# Reshaping a nanobody against a tRNA sulfurtransferase

The starting design is a 113-residue nanobody that sits against helices and loops of its target, the rhodanese domain of tRNA sulfurtransferase from Aeromonas hydrophila subsp. hydrophila.

Target: SGDNEVILDIRSMDEHNEKPLLVEGREVMHIPFFKLTTAFGDLPKEKTYLLYCDRGVMSKLQALYLKEKGFANVKVYRP

Starting nanobody: QVQLQESGGGLVQAGGSLRLSCAASGNPISLYIMGWYRQAPGKEREFVAAIERDGRTDYADSVKGRFTISRDNAKNTVYLQMNSLKPEDTAVYYCASFPEMYWGQGTQVTVSS

Backbone model:
Amino acid sequence: SGDNEVILDIRSMDEHNEKPLLVEGREVMHIPFFKLTTAFGDLPKEKTYLLYCDRGVMSKLQALYLKEKGFANVKVYRP
Amino acid sequence: QVQLQESGGGLVQAGGSLRLSCAASGNPISLYIMGWYRQAPGKEREFVAAIERDGRTDYADSVKGRFTISRDNAKNTVYLQMNSLKPEDTAVYYCASFPEMYWGQGTQVTVSS
Repeated sequence: SGDNEVILDIRSMDEHNEKPLLVEGREVMHIPFFKLTTAFGDLPKEKTYLLYCDRGVMSKLQALYLKEKGFANVKVYRP
Repeated sequence: QVQLQESGGGLVQAGGSLRLSCAASGNPISLYIMGWYRQAPGKEREFVAAIERDGRTDYADSVKGRFTISRDNAKNTVYLQMNSLKPEDTAVYYCASFPEMYWGQGTQVTVSS
């Protein structure tokens, strides 16, 4: 569902600014990977965040880290 | 690989300033996004500041306007200028590089009231 799922672009600021992630009909947020673990717990708990990066490697690693810290509301976005 | 060593920590009164340095060896820092993190006793390590390869910066809300990250690629060194220090800034400060996640040993900053 798109209503409770937010795409979370975790690419660097350079990557985000140079090639913004735009997904028609979907909410997209940007939090660079280097601040993600500090920032994630402040996000609304009722939403699920689908982590995006260009190749999927960093998003998989970050999703694993967040789940190990006890966050269940995180998945990987696979366009 | 890159090796990172922080310096410049110490004891300072509230309202004071310190400048931290992070000297890098092994690889040029121009290849990396560089960052500063901190960890107070009993707390998780938290993000402080980052500087992109092109010089763009990002800061934690708690330090915005007081701290400035900079890089000097010719000296292979990253800096954190910390002004208007508060007791809550007391922590061990770590330098880090990305995307290959390398960390320094840390430098203690203590801000007395």

Numbering runs sequentially along each chain, without an antibody scheme. The nanobody's I33, F47, A50 and F98 gather around target F33 and F34, while its E52 and D58 lie against target M13. Its E44, R56 and D58 form salt bridges with target K69, D14 and K35, respectively.

All structures and effects here come from computer prediction, and none has been confirmed by experiment. Each variant is built on, and compared with, the best design so far, called the incumbent.

## E52->H, R56->Y and D58->I

Problem: In CDR2, E52 hydrogen-bonds to the backbone of target M13, while R56 and D58 pair with target D14 and K35. What happens without these three charges?

Solution: Predicted affinity falls sharply, and no reliable pose emerges. Lost polar contacts may be responsible, but no single substitution can be blamed.

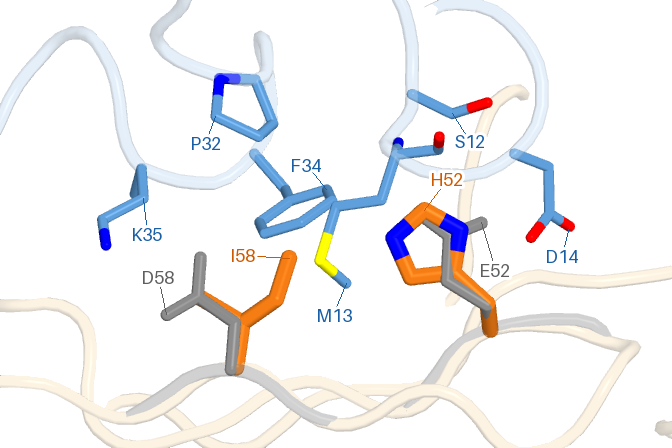
D58->I and E52->H overlaid on the earlier pose, with old side chains gray, new ones orange and target residues, including M13, D14 and K35, blue. Only one of the repeated predictions is pictured each time, with dashes for its possible hydrogen bonds; a bond that most other predictions lack is treated as absent in the text.

## I33->R and D54->N

Problem: I33 in CDR1 rests on target F33 and F34, and D54 in CDR2 sits near the like-charged target D14. How do arginine and asparagine fare?

Solution: The variant is predicted to bind far worse and has no dependable placement. Burying a charge against two aromatic rings is a plausible cost.

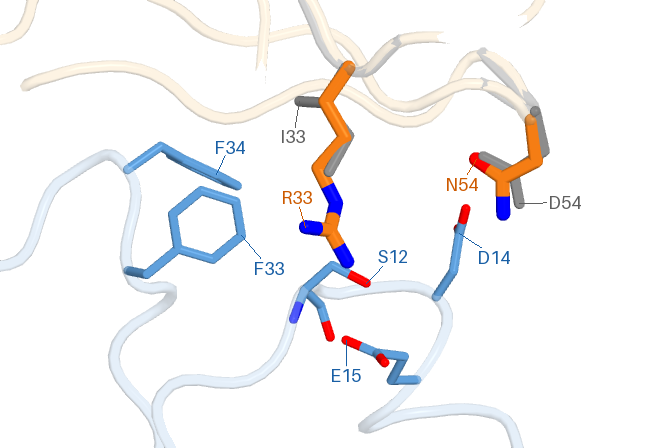
I33->R and D54->N on the earlier pose, with target D14, F33 and F34.

## D54->Y and R56->H

Problem: Both D54 and R56 face target D14, one with like charge and one in a salt bridge. What if they become tyrosine and histidine?

Solution: Predicted affinity rises, making this the incumbent. Y54 only grazes target D14, and H56 leans on target M13. Relief of charge repulsion may outweigh the lost bridge.

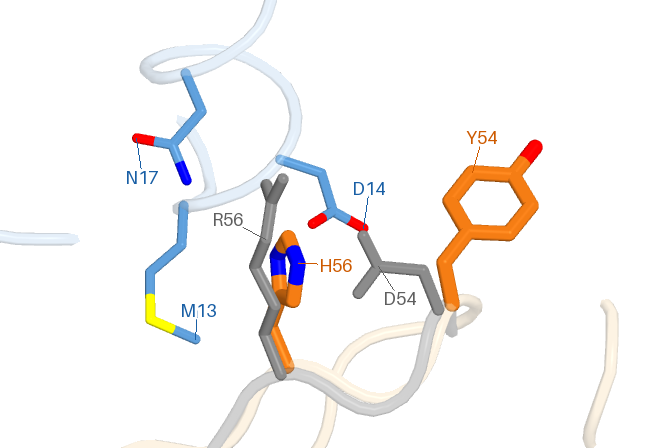
D54->Y and R56->H beside target M13, D14 and N17.

## E52->P, F98->M and P99->T

Problem: E52 lies against target M13 and D14. In CDR3, F98 contacts target F33 and P99 skims target M58. What do proline, methionine and threonine do here?

Solution: Together they are predicted to be very harmful, leaving the pose uncertain. Proline cannot reproduce glutamate's side-chain hydrogen bond, though the CDR3 changes may also matter.

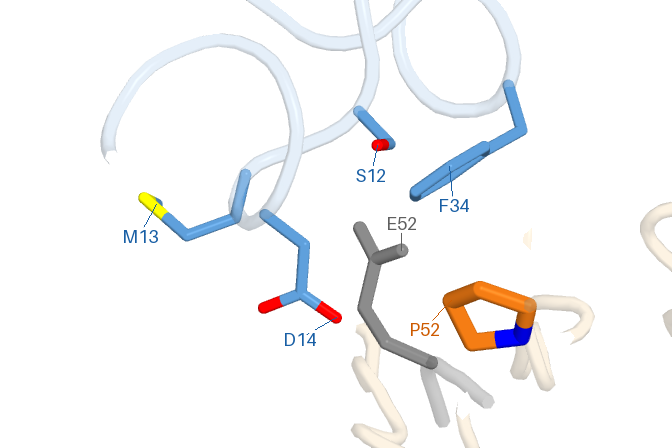
E52->P with target S12, M13, D14 and F34.

## P99->S

Problem: P99 makes only glancing contact with target M58. Does a more flexible serine matter?

Solution: The substitution is predicted to be harmless, and the incumbent stays. S99 has no lasting target contact. Elsewhere, E52 gains hydrogen bonds to target S12 and the target D14 backbone, while D58 loses contact with target M13.

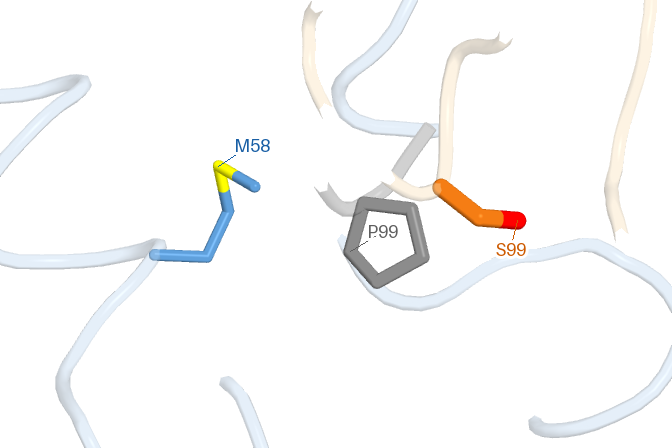
P99->S near target M58.

## E52->K

Problem: E52 bonds to the target M13 backbone but sits close to the acidic target D14. What does reversing its charge do?

Solution: Predicted affinity drops steeply, with no trustworthy pose. Glutamate's fit and its ability to accept a hydrogen bond probably count for more than the nearby like charge.

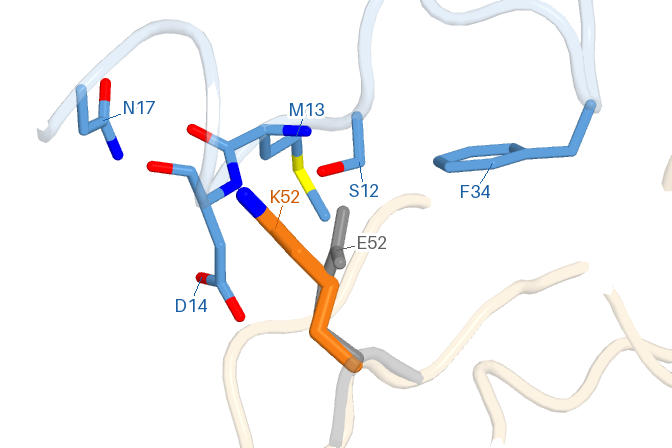
E52->K on the earlier pose, with target S12, M13 and D14.

## E52->F and F98->Y

Problem: E52 also presses against target M13 and D14, and F98 against target F33. How do a ring at 52 and an added hydroxyl at 98 fare?

Solution: This pair is predicted to bind far worse and cannot be placed reliably. Phenylalanine, like lysine, cannot accept the backbone hydrogen bond, which makes position 52 the likelier cause.

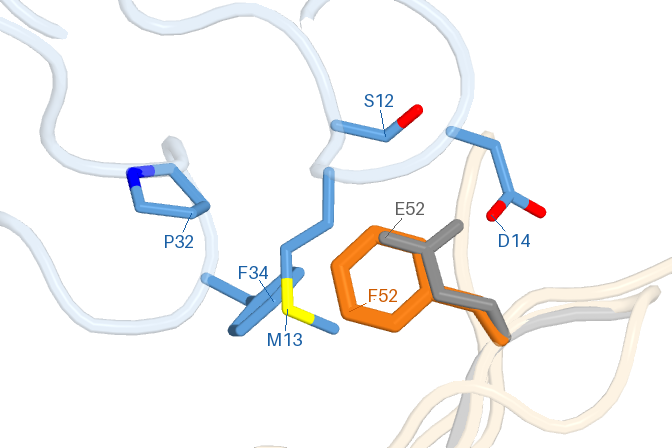
E52->F on the earlier pose, with target M13, D14 and F34.

## H56->R

Problem: H56 rests on target M13. What follows if arginine returns while Y54 stays?

Solution: The change is predicted to be helpful and is carried forward. R56 keeps the contact with target M13 and regains the bridge to target D14, so reach or charge may contribute. This incumbent differs from the start only by D54->Y, isolating that substitution as a predicted gain.

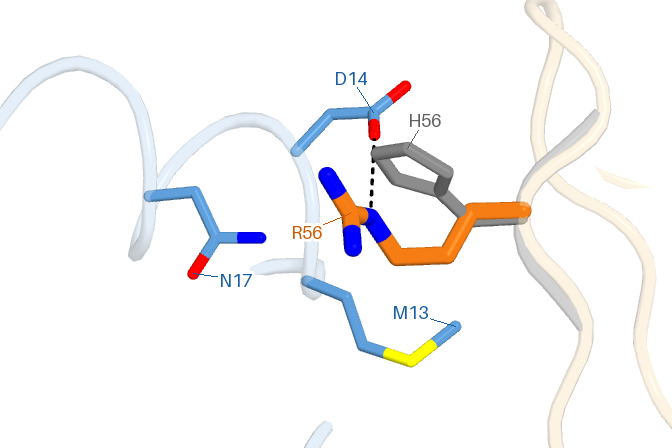
H56->R beside target M13, D14 and N17.

## R56->L

Problem: R56 touches target M13 and pairs with target D14. How does nonpolar leucine compare?

Solution: Predicted affinity is about level, so R56 remains. L56 keeps the contact with target M13 without any bridge. The charge therefore seems dispensable, and leucine may simply fit the methionine better than histidine does.

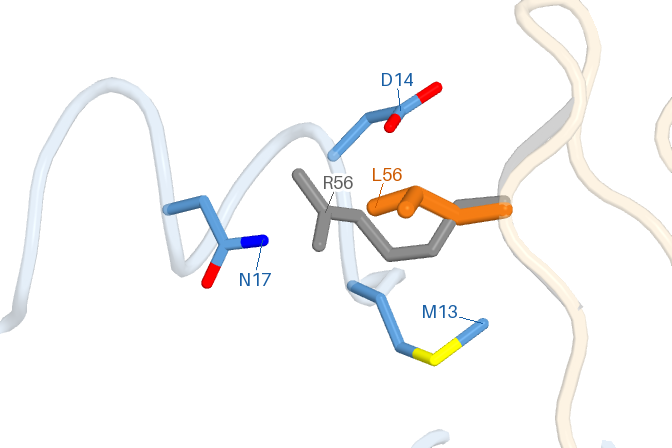
R56->L beside target M13, D14 and N17.

## Y54->S and R56->S

Problem: Y54 brushes target D14, while R56 engages target M13 and D14. What if both shrink to serine?

Solution: The pair is predicted to be harmless, leaving the incumbent in place. S56 hardly reaches the target, but S54 hydrogen-bonds to target D14 through backbone and side chain, perhaps compensating.

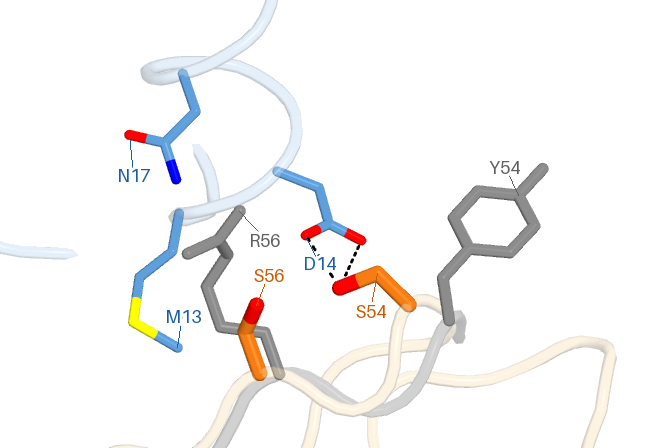
Y54->S and R56->S with target M13, D14 and N17.

## Y54->R, Y59->F and F98->R

Problem: In CDR2, Y54 and Y59 lightly touch target D14 and K35, respectively, while F98 in CDR3 lies on target F33 and F34. What do two arginines and a phenylalanine bring?

Solution: This variant is predicted to bind better and becomes the incumbent. R54 lies against target D14 and bridges to target E18, F59's backbone hydrogen-bonds to target K35, and R98 keeps both aromatic contacts. E52 also settles against target S12, and P99 against target F33. A positive charge plausibly suits the acidic patch, though no substitution earns sole credit.

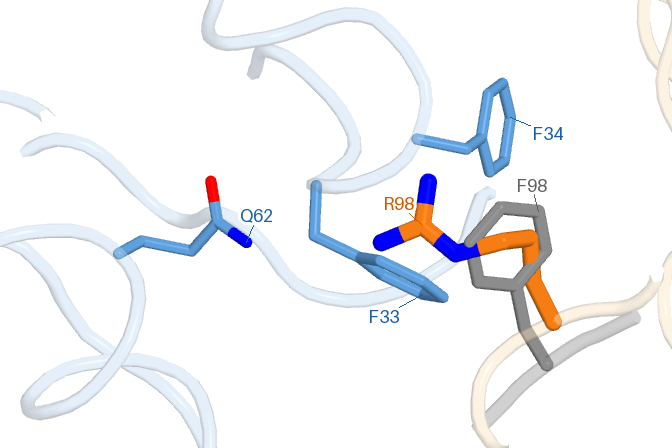
F98->R with target F33, F34 and Q62.

## I33->D, R54->V and D58->N

Problem: I33 covers target F33 and F34, while R54 and D58 bridge to target E18 and K35. What is the effect of aspartate, valine and asparagine?

Solution: Predicted affinity plunges, and the pose is unresolved. The substitutions remove two charged partners and put an acid by the rings, any of which could contribute.

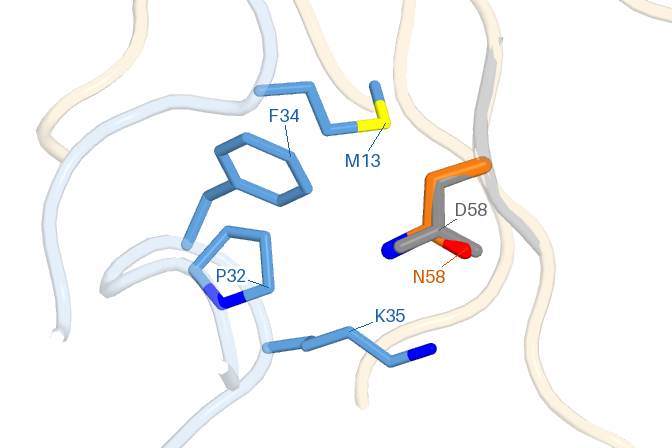
D58->N on the earlier pose, with target M13, F34 and K35.

## I29->L and R98->F

Problem: I29 in CDR1 has no persistent target contact, and R98 lies across target F33 and F34. What changes with leucine at 29 and phenylalanine back at 98?

Solution: Predicted binding hardly moves, and the incumbent holds. L29 stays out of steady contact, F98 touches target F33, and P99 loses that ring. This suggests arginine at 98 is not essential to the earlier gain.

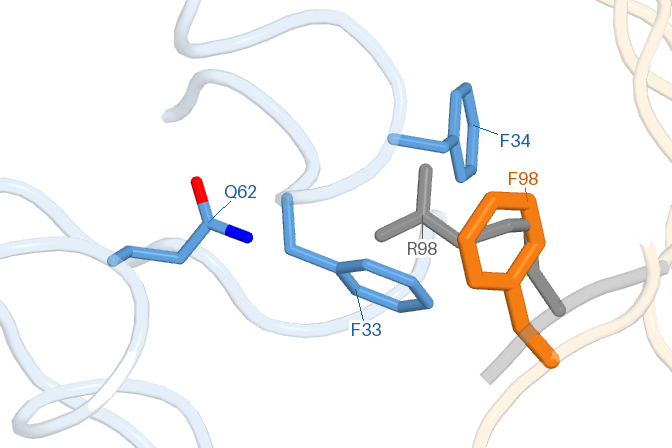
R98->F with target F33, F34 and Q62.

## A50->T and D58->N

Problem: A50 in CDR2 sits against target F34, and D58 contacts target M13, F34 and K35. How do a branched threonine and a neutral amide fare?

Solution: They are predicted to be strongly harmful, and no convincing pose results. Threonine may crowd the ring, and asparagine cannot form the salt bridge.

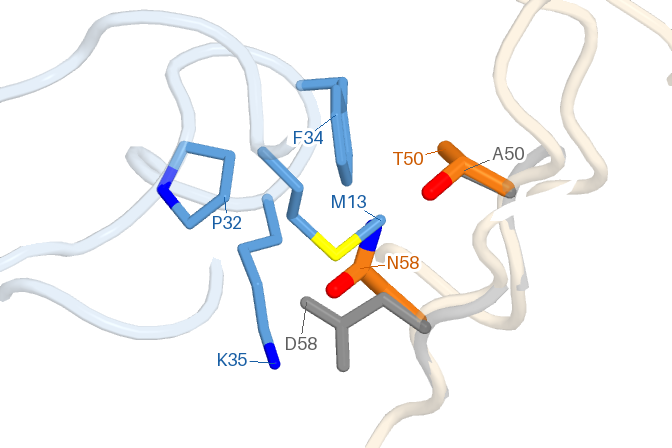
A50->T and D58->N on the earlier pose, with target M13, F34 and K35.

## D58->Y and R98->S

Problem: D58 pairs with target K35, and R98 covers target F33 and F34. What if the first grows and the second shrinks?

Solution: The variant is predicted to bind much worse, with its placement in doubt. Tyrosine sacrifices the charge and may not fit, while serine probably leaves the rings less covered.

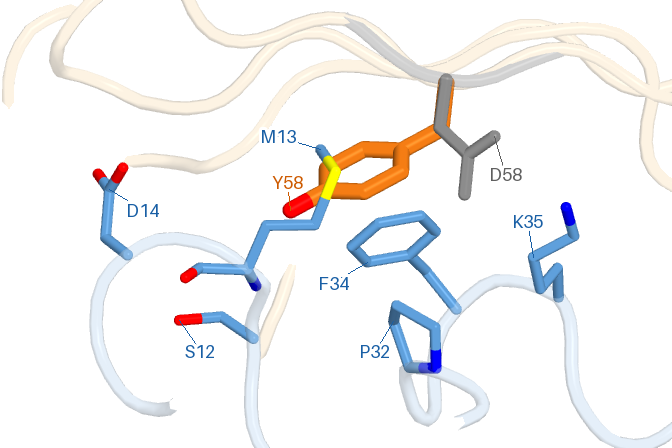
D58->Y on the earlier pose, with target M13, F34 and K35.

## D58->E

Problem: D58 nestles among target M13, F34 and K35. Does one extra methylene matter when the charge is kept?

Solution: Predicted affinity falls a long way. E58 retains all three contacts and the salt bridge, although framework F47 no longer rests on target T38. The contacts do not fully explain so large a loss, but the longer side chain may nudge the interface out of register.

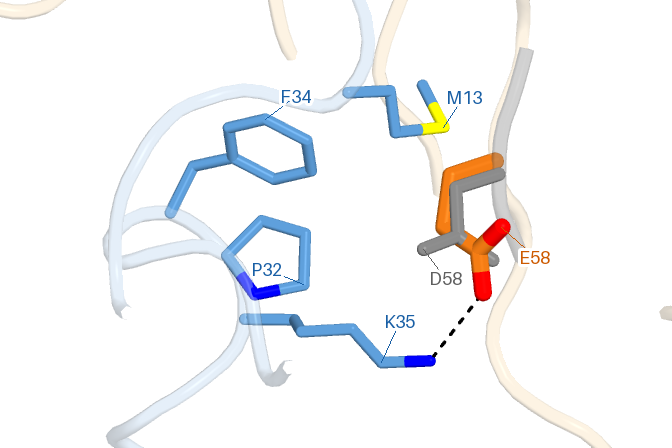
D58->E among target M13, P32, F34 and K35.

## T57->M

Problem: T57 in CDR2 just reaches target M13. What does a longer, nonpolar side chain do?

Solution: It is predicted to be harmless and is not adopted. M57 makes the same faint contact, suggesting a peripheral position.

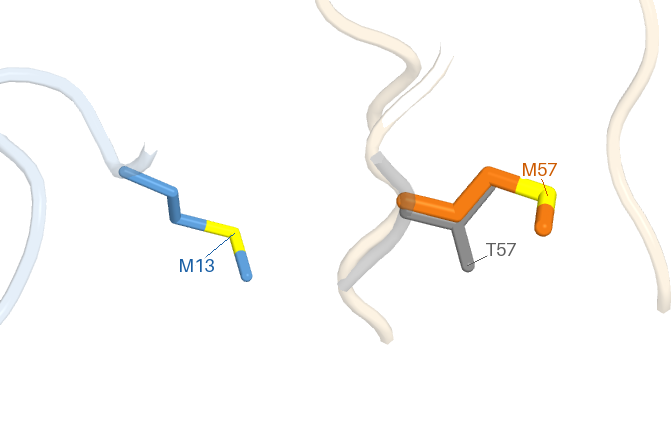
T57->M near target M13.

## R54->T and P99->L

Problem: R54 contacts target D14 and bridges to target E18, while P99 rests on target F33. How do threonine and leucine compare?

Solution: Predicted binding is far worse. T54 touches and hydrogen-bonds to target D14, and L99 still meets target F33. Losing the bridge or proline's rigidity may matter, but these contacts do not settle which.

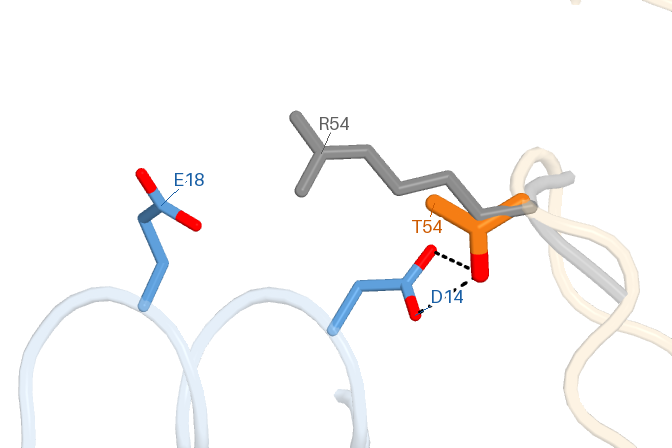
R54->T with target D14 and E18.

## The design with D54->R, Y59->F and F98->R

The best design overall carries these three net substitutions. It is predicted to bind far better than the start, with a confidently modelled interface.

Final nanobody: QVQLQESGGGLVQAGGSLRLSCAASGNPISLYIMGWYRQAPGKEREFVAAIERRGRTDFADSVKGRFTISRDNAKNTVYLQMNSLKPEDTAVYYCASRPEMYWGQGTQVTVSS

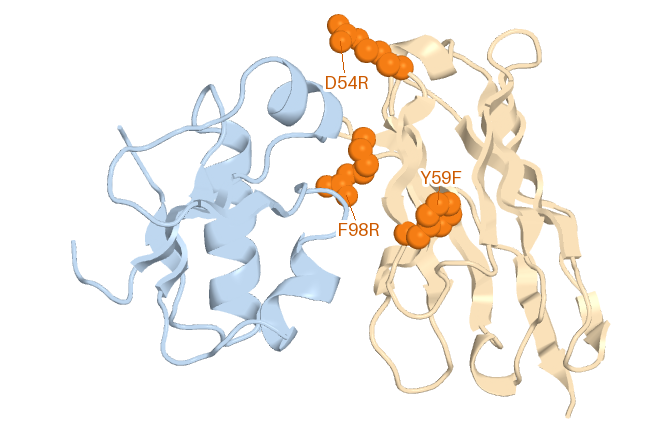
The final complex, with the target pale blue, the binder pale orange and side chains that differ from the start as orange spheres.

## What this target wants from a binder

The predictions favor a snug cover over target F33 and F34, supplied by binder I33, F47, A50, P99 and a large side chain at 98, either arginine or phenylalanine. The framework adds a hydrogen bond from Y37 to the target F34 backbone and a salt bridge from E44 to target K69, though no variant tests either.

In CDR2, they favor glutamate at 52, bonding to target S12 and the backbone of target M13 and D14, and aspartate at 58, paired with target K35. Every variant that alters either is predicted to bind far worse, even with the conservative D58->E.

Near target D14 and E18, the predictions favor removing the acid at binder position 54, where the best design has arginine. Position 56 accepts arginine or leucine against target M13, and F59 reaches target K35 through its backbone. Charge at 33 and extra bulk at 50 look worth avoiding, although that evidence comes only from combined substitutions.